# Antibody Fv design against a Streptomyces DksA C4-type domain-containing protein

Target, a DksA C4-type domain-containing protein from Streptomyces: MSDLSRSERIRLNEGLRDWLAYQLRQTERTLDELKREEEEDRRRREVARIEMSWKLQPARVEGAQPMLHRGNCGLYRTQLGYLDKEHVVIALEEFPELVMCEVCAPWGSLGIPRPPGQPGE

Starting Fv, numbered sequentially along each chain: VH: EVQLVESGGGLVQPGGSLRLSCAASGFTIYDYMMHWVRQAPGKGLEWVASIDLEEDDTYYADSVKGRFTISADTSKNTAYLQMNSLRAEDTAVYYCARTFNGYGYTDSYALEYWGQGTLVTVSS VL: DIQMTQSPSSLSASVGDRVTITCRASQDIISDVAWYQQKPGKAPKLLIYSSSTLQSGVPSRFSGSRSGTDFTLTISSLQPEDFATYYCQQPNLFTARFTFGQGTKVEIK

A model of the two together, with the target as the first chain:
């Protein structure tokens, strides 16, 4: 008496399925957008951290000098990590022969004068 | 997921040569500094060699410099240690290890993943 | 090169004891240290990096600290699975050479 026919129930459930599929696609799209934004924010924070840091290129051969770079210097990609300013000061105290990269000029971002004995400008 | 599998250990006479392999999976070795660390029977850990593939730099302990050569083949995702002029004091378990993070991110020098080791015995 | 001196070289302790292991660098260093645990017949396992940060999956009873050139690993309440040998390690960032301490063996009393 109040029963829908089998064909009416099929049609109604097909419509429901289509509506749920649409909602799922919209949710997945929203999740993808949020994940992209989250990754972009993570990358921006990491780049900013590197820009505020320094890195130490070790001596490659016996008798050579280690070299200090700004964190974002393109001439050396470190696998030994980055230094904050406090650690750079300690490195300069412990290794007086430490050379600074003339391309990235890390003394500038450290707020110190050019170290004595560097090649002239 | 991340795995390091050493191979190539064995018995060798003094003055002989041996090549160790470290097959890596779950990461790309080009992006990391790879290390060899050894441990003589009943002794502590001793760093042996490292390779930085991006900078094409290699580093050696004084005890092995001139006799050992670290290398890698990125197409096989495998690091190697060529050991020449072997001595009795080179007898040890040799581990390969990978640094914490790649691409020069913070704290990359800690050795997060280790292989199970391969035994090298130098004896006449 | 920087030398890392661990003390003590061995110790005996009971389950529940507080254990402290010290690693001293031979000179001022610009890097933090890592701590490793090794059980007989097994590869070393990273416990602590950056002197005080626990590796994922390491129990909170482990802690690390730094004071100048002195680095400390502490186990607040020793458990049966903690009987092992412990190593500190750090690089010389000027030369890219790495140094382990000589190790500290923690034994059951």
């Amino acid at each position: 008496m109040s029963d829908l026919s089998r064909s009416e129930r099929i049609r109604l459930n097909e419509g429901l399925r289509d509506w749920l599929a649409y909602q799922l696609r919209q949710t997945e799209r929203t999740l993808d957008e949020l994940k992209r934004e989250e990754e972009e924010d993570r990358r921006r924070r990491e780049v900013a951290r590197i820009e505020m840091s320094w890195k130490l290129q070790p001596a490659r051969v016996e008798g050579a000098q280690p070299m200090l770079h700004r964190g974002n210097c393109g001439l050396y990609r470190t696998q030994l990590g980055y230094l904050d300013k406090e650690h750079v000061v300690i490195a300069l105290e412990e290794f007086p022969e430490l050379v600074m990269c003339e391309v990235c000029a890390p003394w500038g971002s450290l707020g110190i004068p050019r170290p004595p004995g560097q090649p002239g400008e | 997921e991340v795995q390091l599998v050493e191979s190539g250990g064995g018995l060798v006479q003094p003055g002989g040569s041996l090549r160790l392999s470290c097959a890596a999976s779950g990461f790309t070795i080009y992006d990391y500094m790879m290390h060899w660390v050894r441990q003589a029977p009943g002794k502590g850990l001793e760093w042996v060699a490292s390779i930085d593939l991006e900078e094409d730099d290699t580093y050696y302990a004084d005890s092995v410099k001139g006799r050992f050569t670290i290398s890698a083949d990125t197409s096989k995702n495998t690091a190697y240690l060529q050991m020449n002029s072997l001595r009795a004091e080179d007898t040890a378990v040799y581990y390969c290890a990978r640094t914490f993070n790649g691409y020069g991110y913070t704290d990359s020098y800690a050795l997060e993943y280790w292989g199970q080791g391969t035994l090298v015995t130098v004896s006449s | 090169d920087i030398q890392m001196t661990q003390s003590p070289s061995s110790l005996s302790a009971s389950v529940g004891d507080r254990v402290t292991i010290t690693c001293r660098a031979s000179q001022d260093i610009i890097s933090d240290v890592a701590w490793y645990q090794q059980k007989p017949g097994k590869a070393p396992k990273l416990l602590i990096y950056s002197s005080s940060t626990l590796q994922s999956g390491v129990p909170s009873r482990f802690s690390g600290s730094r004071s100048g050139t002195d680095f400390t690993l502490t186990i607040s309440s020793l458990q049966p699975e903690d009987f092992a040998t412990y190593y500190c390690q750090q690089p010389n960032l000027f030369t890219a050479r790495f140094t382990f301490g000589q190790g500290t063996k923690v034994e059951i009393k």

All structures here are computer models, and all binding effects are predicted from them, not measured.

## Mutant 1

Predicted affinity with heavy N101G and Y103W and light L93E and A96V: a steep decline from the starting design. The mutant cannot be placed reliably, so its contacts are unknown. Light L93 and A96 originally rest on target L80 and P58, nonpolar partners that may suit neither a charge nor added bulk.

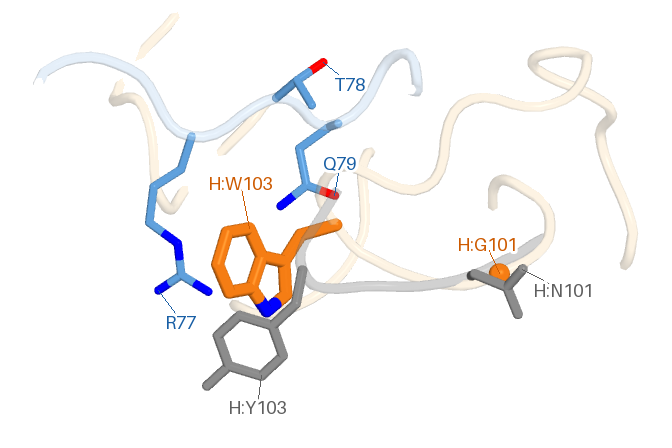
Heavy Y103W and N101G, overlaid on the earlier pose near target R77, T78 and Q79, with old side chains gray, new ones orange and the target blue. Only one of the repeated predictions is pictured each time, with dashes for its possible hydrogen bonds; a bond that most other predictions lack is treated as absent in the text.

## Mutant 2

Heavy D31E, Y59F and G104L with light F98T are roughly neutral for predicted affinity. Heavy F59 still covers target P58, suggesting that the hydroxyl is dispensable. The backbone hydrogen bond to target Y82 passes from heavy G104 to Y105, and heavy S108 replaces light L93 against target L80. These exchanges may cancel out.

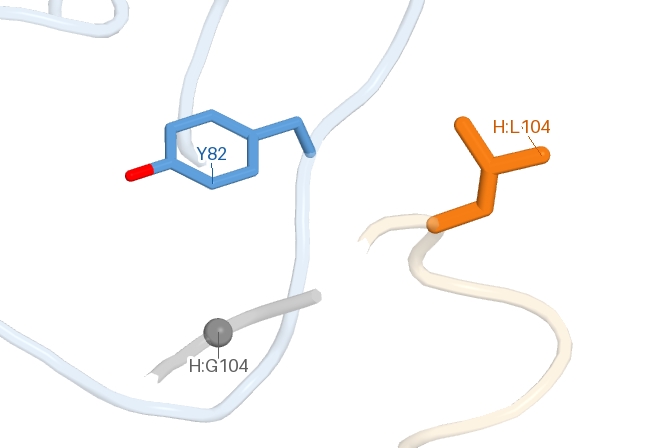
Heavy G104L beside target Y82, with the old binder overlaid on the new pose.

## Mutant 3

With heavy G102N and light I30L, modelled engagement of the target stays about the same. Heavy N102 gains a backbone hydrogen bond to target Q79. Light L30 keeps the helical target residues H87, I90 and A91 but loses L83, so either aliphatic shape appears acceptable there.

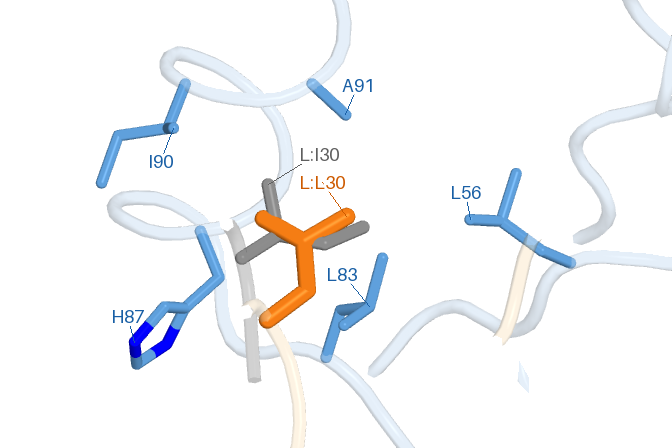
Light I30L among target L83, H87, I90 and A91.

## Mutant 4

Bottom line on heavy Y30F, D31H and Y105A with light T95P: much poorer predicted binding. No dependable model of the complex emerges. Alanine removes the heavy Y105 ring from target E46 and I50, and proline could distort light CDR3 near target P58, but the cause is unresolved. The starting design stays.

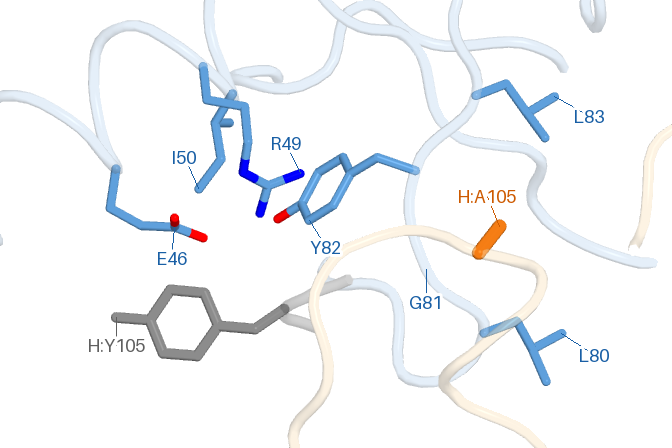
Heavy Y105A, overlaid on the earlier pose near target E46, R49 and I50.

## Mutant 5

Light D28H with S31K, assessed against the target: a predicted gain in affinity, making this the best design so far. Light D28 has a backbone hydrogen bond to target E94, but brings two negative charges together; H28 instead leans on target I90. Light K31, unlike the shorter serine, reaches target L83 and hydrogen-bonds to the backbone of target Y82. Less repulsion, longer reach or both may help.

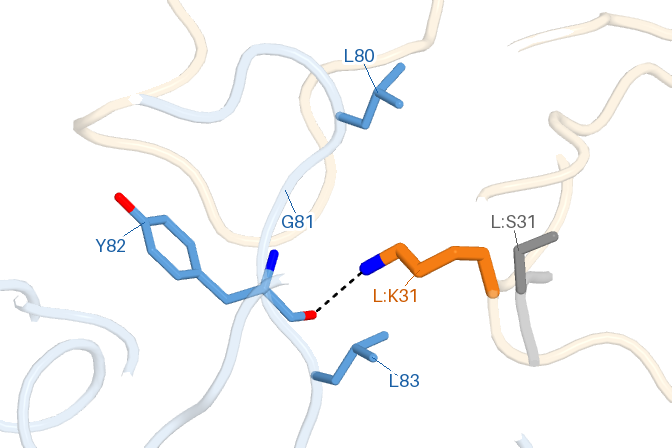
Light S31K beside target Y82 and L83.

## Mutant 6

Predicted affinity with heavy E54R, T99L and D107P and light P91V: an improvement over mutant 5, and all four carry forward. Heavy L99 packs against target Q79, which threonine only grazes. Light V91 brushes target L80, while heavy P107 makes no lasting contact and may stiffen its loop. Heavy R54 still lies against target R77 but trades a salt bridge for like charges, so the gain plausibly arises elsewhere.

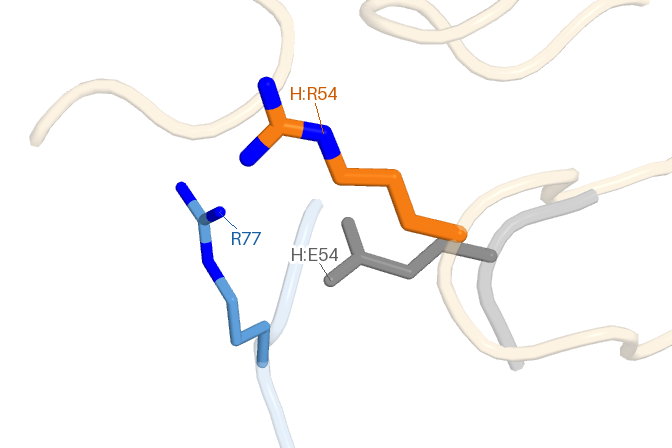
Heavy E54R beside target R77.

## Mutant 7

Heavy Y103E, Y109P and L111F with light I29V enhance predicted affinity, giving a new best design so far. Heavy P109 settles onto target L80, which tyrosine hardly reaches, and heavy framework K65 gains a salt bridge to target E62. Heavy E103 gives up contacts with target R77, T78 and Q79; heavy F111 and light V29 have no stable contacts. The compact proline may suit the target leucine, though its effect is not isolated.

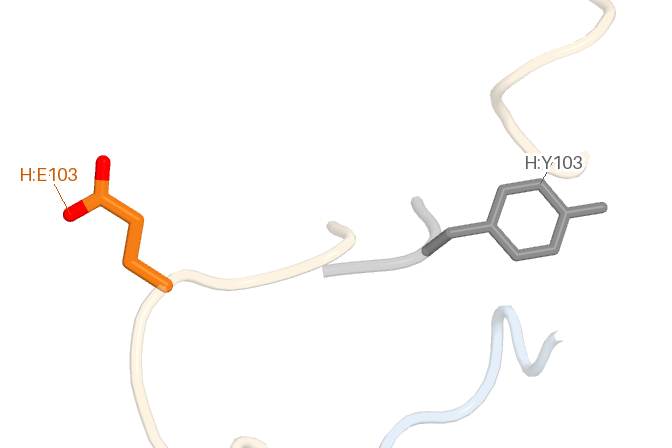
Heavy Y103E, with the old binder overlaid on the new pose and no target residue close enough to draw.

## Mutant 8

With heavy R54E and P107G and light I30L and K31S, predicted engagement stays level with mutant 7. Heavy E54 restores the salt bridge to target R77. Light S31 loses the lysine's hold on target Y82, L83 and H87, while light L30 adds target L83 and I90, possibly compensating.

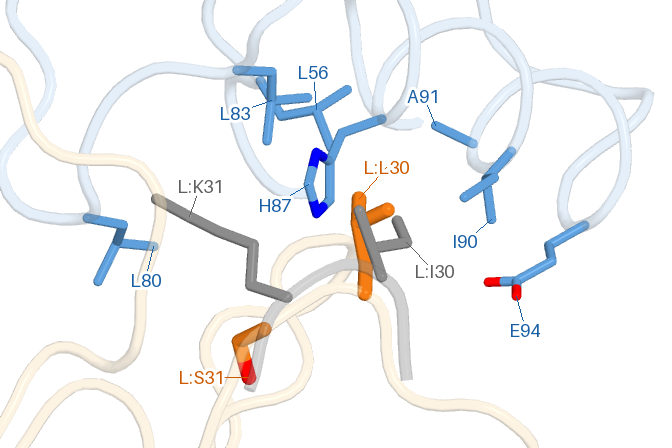
Light I30L and K31S near target L83, H87, I90 and A91.

## Mutant 9

Bottom line on heavy Y32F, E55V and Y59R with light I30T: poorer predicted binding. Target R60 loses its salt bridges to both heavy E55 and D57, a likely cost. Heavy R59 exchanges packing on target P58 for a hydrogen bond to the target A59 backbone. The smaller light T30 keeps target A91 but loses H87.

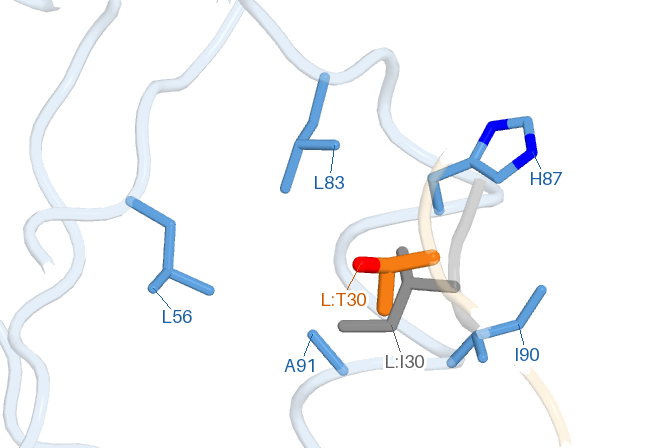
Light I30T near target H87, I90 and A91.

## Mutant 10

Heavy Y30K, R54K, Y59F and Y105E, assessed against the target: essentially no change in predicted affinity. Heavy F59 retains target P58, and heavy K54 adds a backbone hydrogen bond to target R77. Heavy E105 only skims target R49 and loses the hydrogen bond to target M52, suggesting that the tyrosine is not essential in this design.

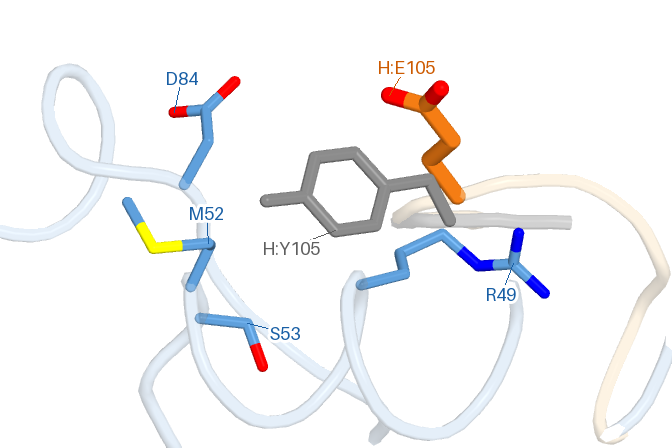
Heavy Y105E near target R49, M52, S53 and D84.

## Mutant 11

Predicted affinity with heavy D52S, D57N and Y59D and light F94L: a decline from the best design so far. Light L94 keeps its backbone bond to target A59 and touches P66 and F95, but loses target L56, A91, E94 and L98, probably underfilling the pocket. Heavy N57 reduces a salt bridge with target R60 to a hydrogen bond, and heavy D59 leaves target P58. A new bond from heavy S52 to target Q79 apparently cannot compensate.

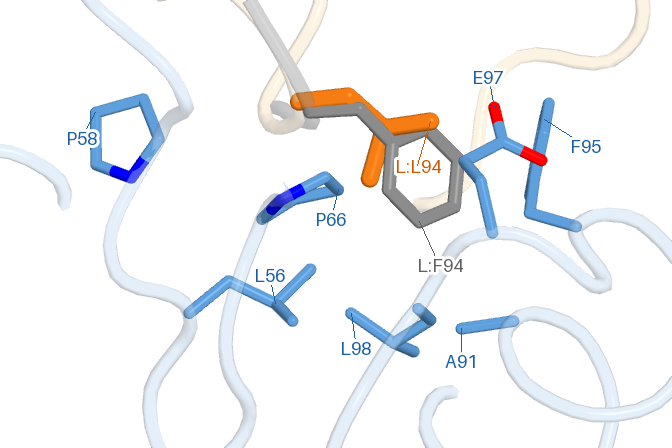
Light F94L among target L56, P66, A91, F95 and L98.

## Mutant 12

The light V33L and A96G mutations are about neutral for predicted affinity. Light position 33 has no steady contact either way. Light G96 largely withdraws from target P58, a loss perhaps offset by heavy P107 meeting target Q79 and Y82.

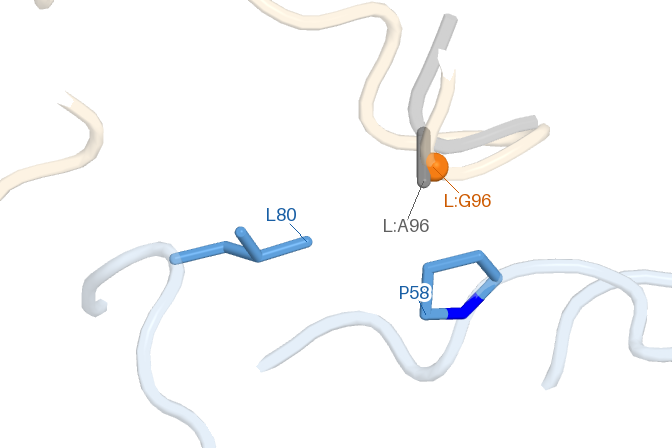
Light A96G beside target P58 and L80.

## Mutant 13

With heavy D52E, G104A and P109Y and light A96L, modelled engagement wanes sharply. Heavy Y109 sits on target G81 instead of L80, which also loses light L93. Heavy E52 gains a hydrogen bond to target T78, but heavy M33 lets go of target Q79. Although light L96 still meets target P58, four larger side chains may crowd the interface.

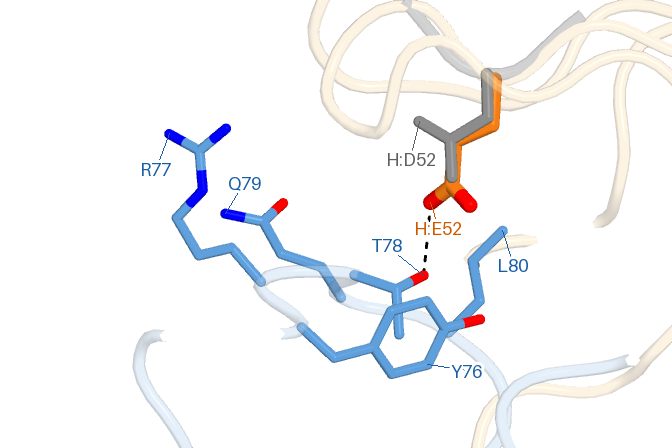
Heavy D52E beside the target loop from Y76 to L80.

## Mutant 14

Bottom line on light S51T and T53R: predicted binding is essentially unaffected. Neither position holds the target before or after, which probably explains why even an added charge matters little.

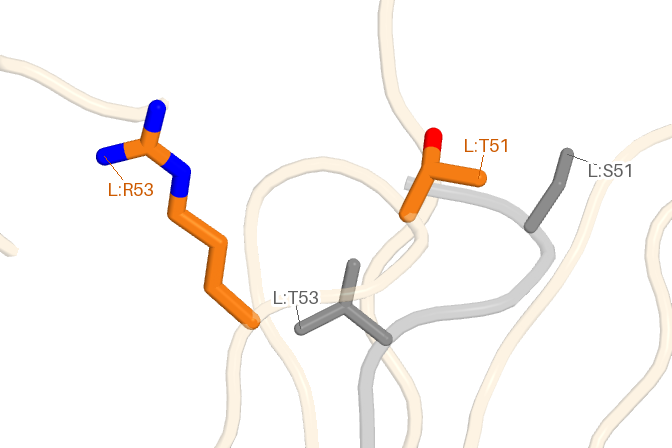
Light S51T and T53R, with no target residue close enough to draw.

## Mutant 15

Heavy D52E and P107V with light A96P and F98Y, assessed against the target: a large loss in predicted affinity. Heavy E52 gains packing on target Q79, and light P96 reaches target L80 as well as P58, while heavy E55 loses its bond to the target R77 backbone. These contacts hardly explain so large a drop. As in mutant 13, heavy D52E accompanies a larger light residue 96, leaving both suspect.

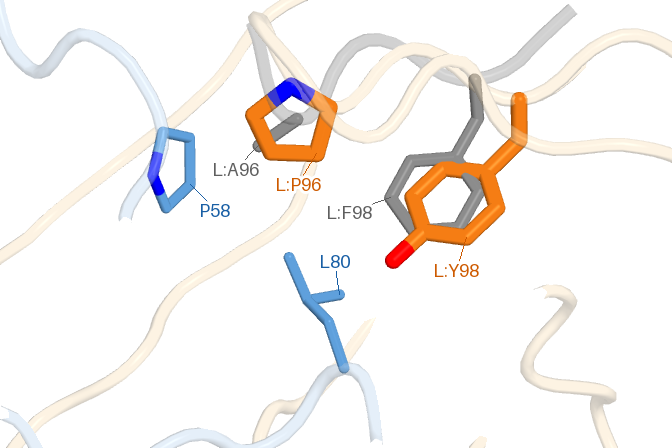
Light A96P and F98Y near target P58 and L80.

## Mutant 16

Predicted affinity with heavy Y32N and light A96F: a decline from the best design so far. Heavy position 32 only brushes target Q79 either way. Light F96 adds target L80 to its P58 contact, yet the heavy K65 salt bridge to target E62 disappears. The ring may be too bulky for this site.

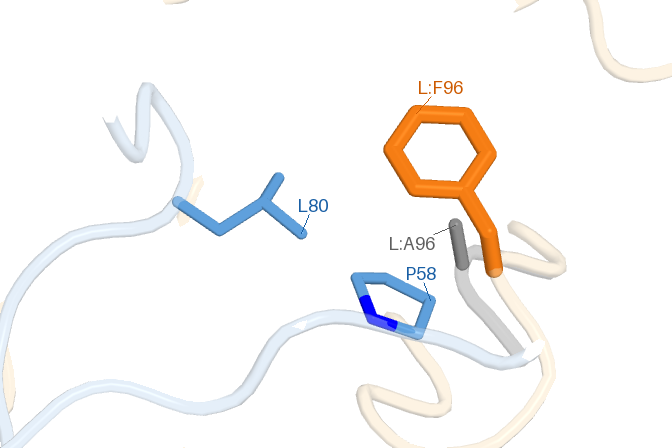
Light A96F beside target P58 and L80.

## Mutant 17

Heavy R54M with light H28D, I30L and K31S is roughly neutral for predicted affinity. Heavy M54 lies against target R77 without charge repulsion, whereas light D28 again approaches the like-charged target E94, and light S31 loses the lysine's contacts. New heavy CDR3 hydrogen bonds to target L80 and R49 may compensate. The mutant 5 pair thus appears replaceable here.

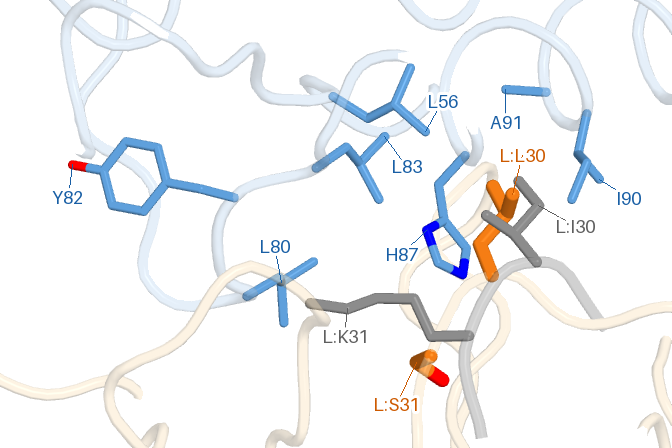
Light I30L and K31S near target Y82, L83, H87 and I90.

## What the target wants

The best design overall is mutant 7, predicted to bind far better than the start. It carries heavy E54R, T99L, Y103E, D107P, Y109P and L111F, and light D28H, I29V, S31K and P91V.

Final Fv: VH: EVQLVESGGGLVQPGGSLRLSCAASGFTIYDYMMHWVRQAPGKGLEWVASIDLREDDTYYADSVKGRFTISADTSKNTAYLQMNSLRAEDTAVYYCARLFNGEGYTPSPAFEYWGQGTLVTVSS VL: DIQMTQSPSSLSASVGDRVTITCRASQHVIKDVAWYQQKPGKAPKLLIYSSSTLQSGVPSRFSGSRSGTDFTLTISSLQPEDFATYYCQQVNLFTARFTFGQGTKVEIK

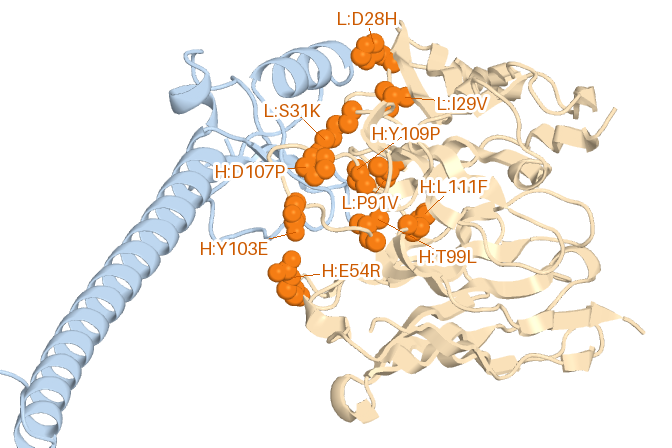
The final complex, with the target pale blue, the binder pale orange and side chains that differ from the start as orange spheres.

Every mutant combines mutations, so preferences at single positions are inferences. The predictions favor a large aromatic at light 94 for the pocket around target L56, P66 and F95, acids at heavy 55 and 57 for target R60, and tyrosine or phenylalanine at heavy 59 over target P58. They also favor nonpolar packing on target Q79 and L80 from heavy M33, L99 and P109 and light L93, with isoleucine or leucine at light 30 against the target helix around A91.

Light H28 and K31 appear helpful as a pair but not essential, and heavy 54 accepts either charge. The predictions favor keeping light 96 as small as alanine or glycine, and they argue against glutamate at heavy 52, a smaller residue at light 94, or removing the acids that face target R60.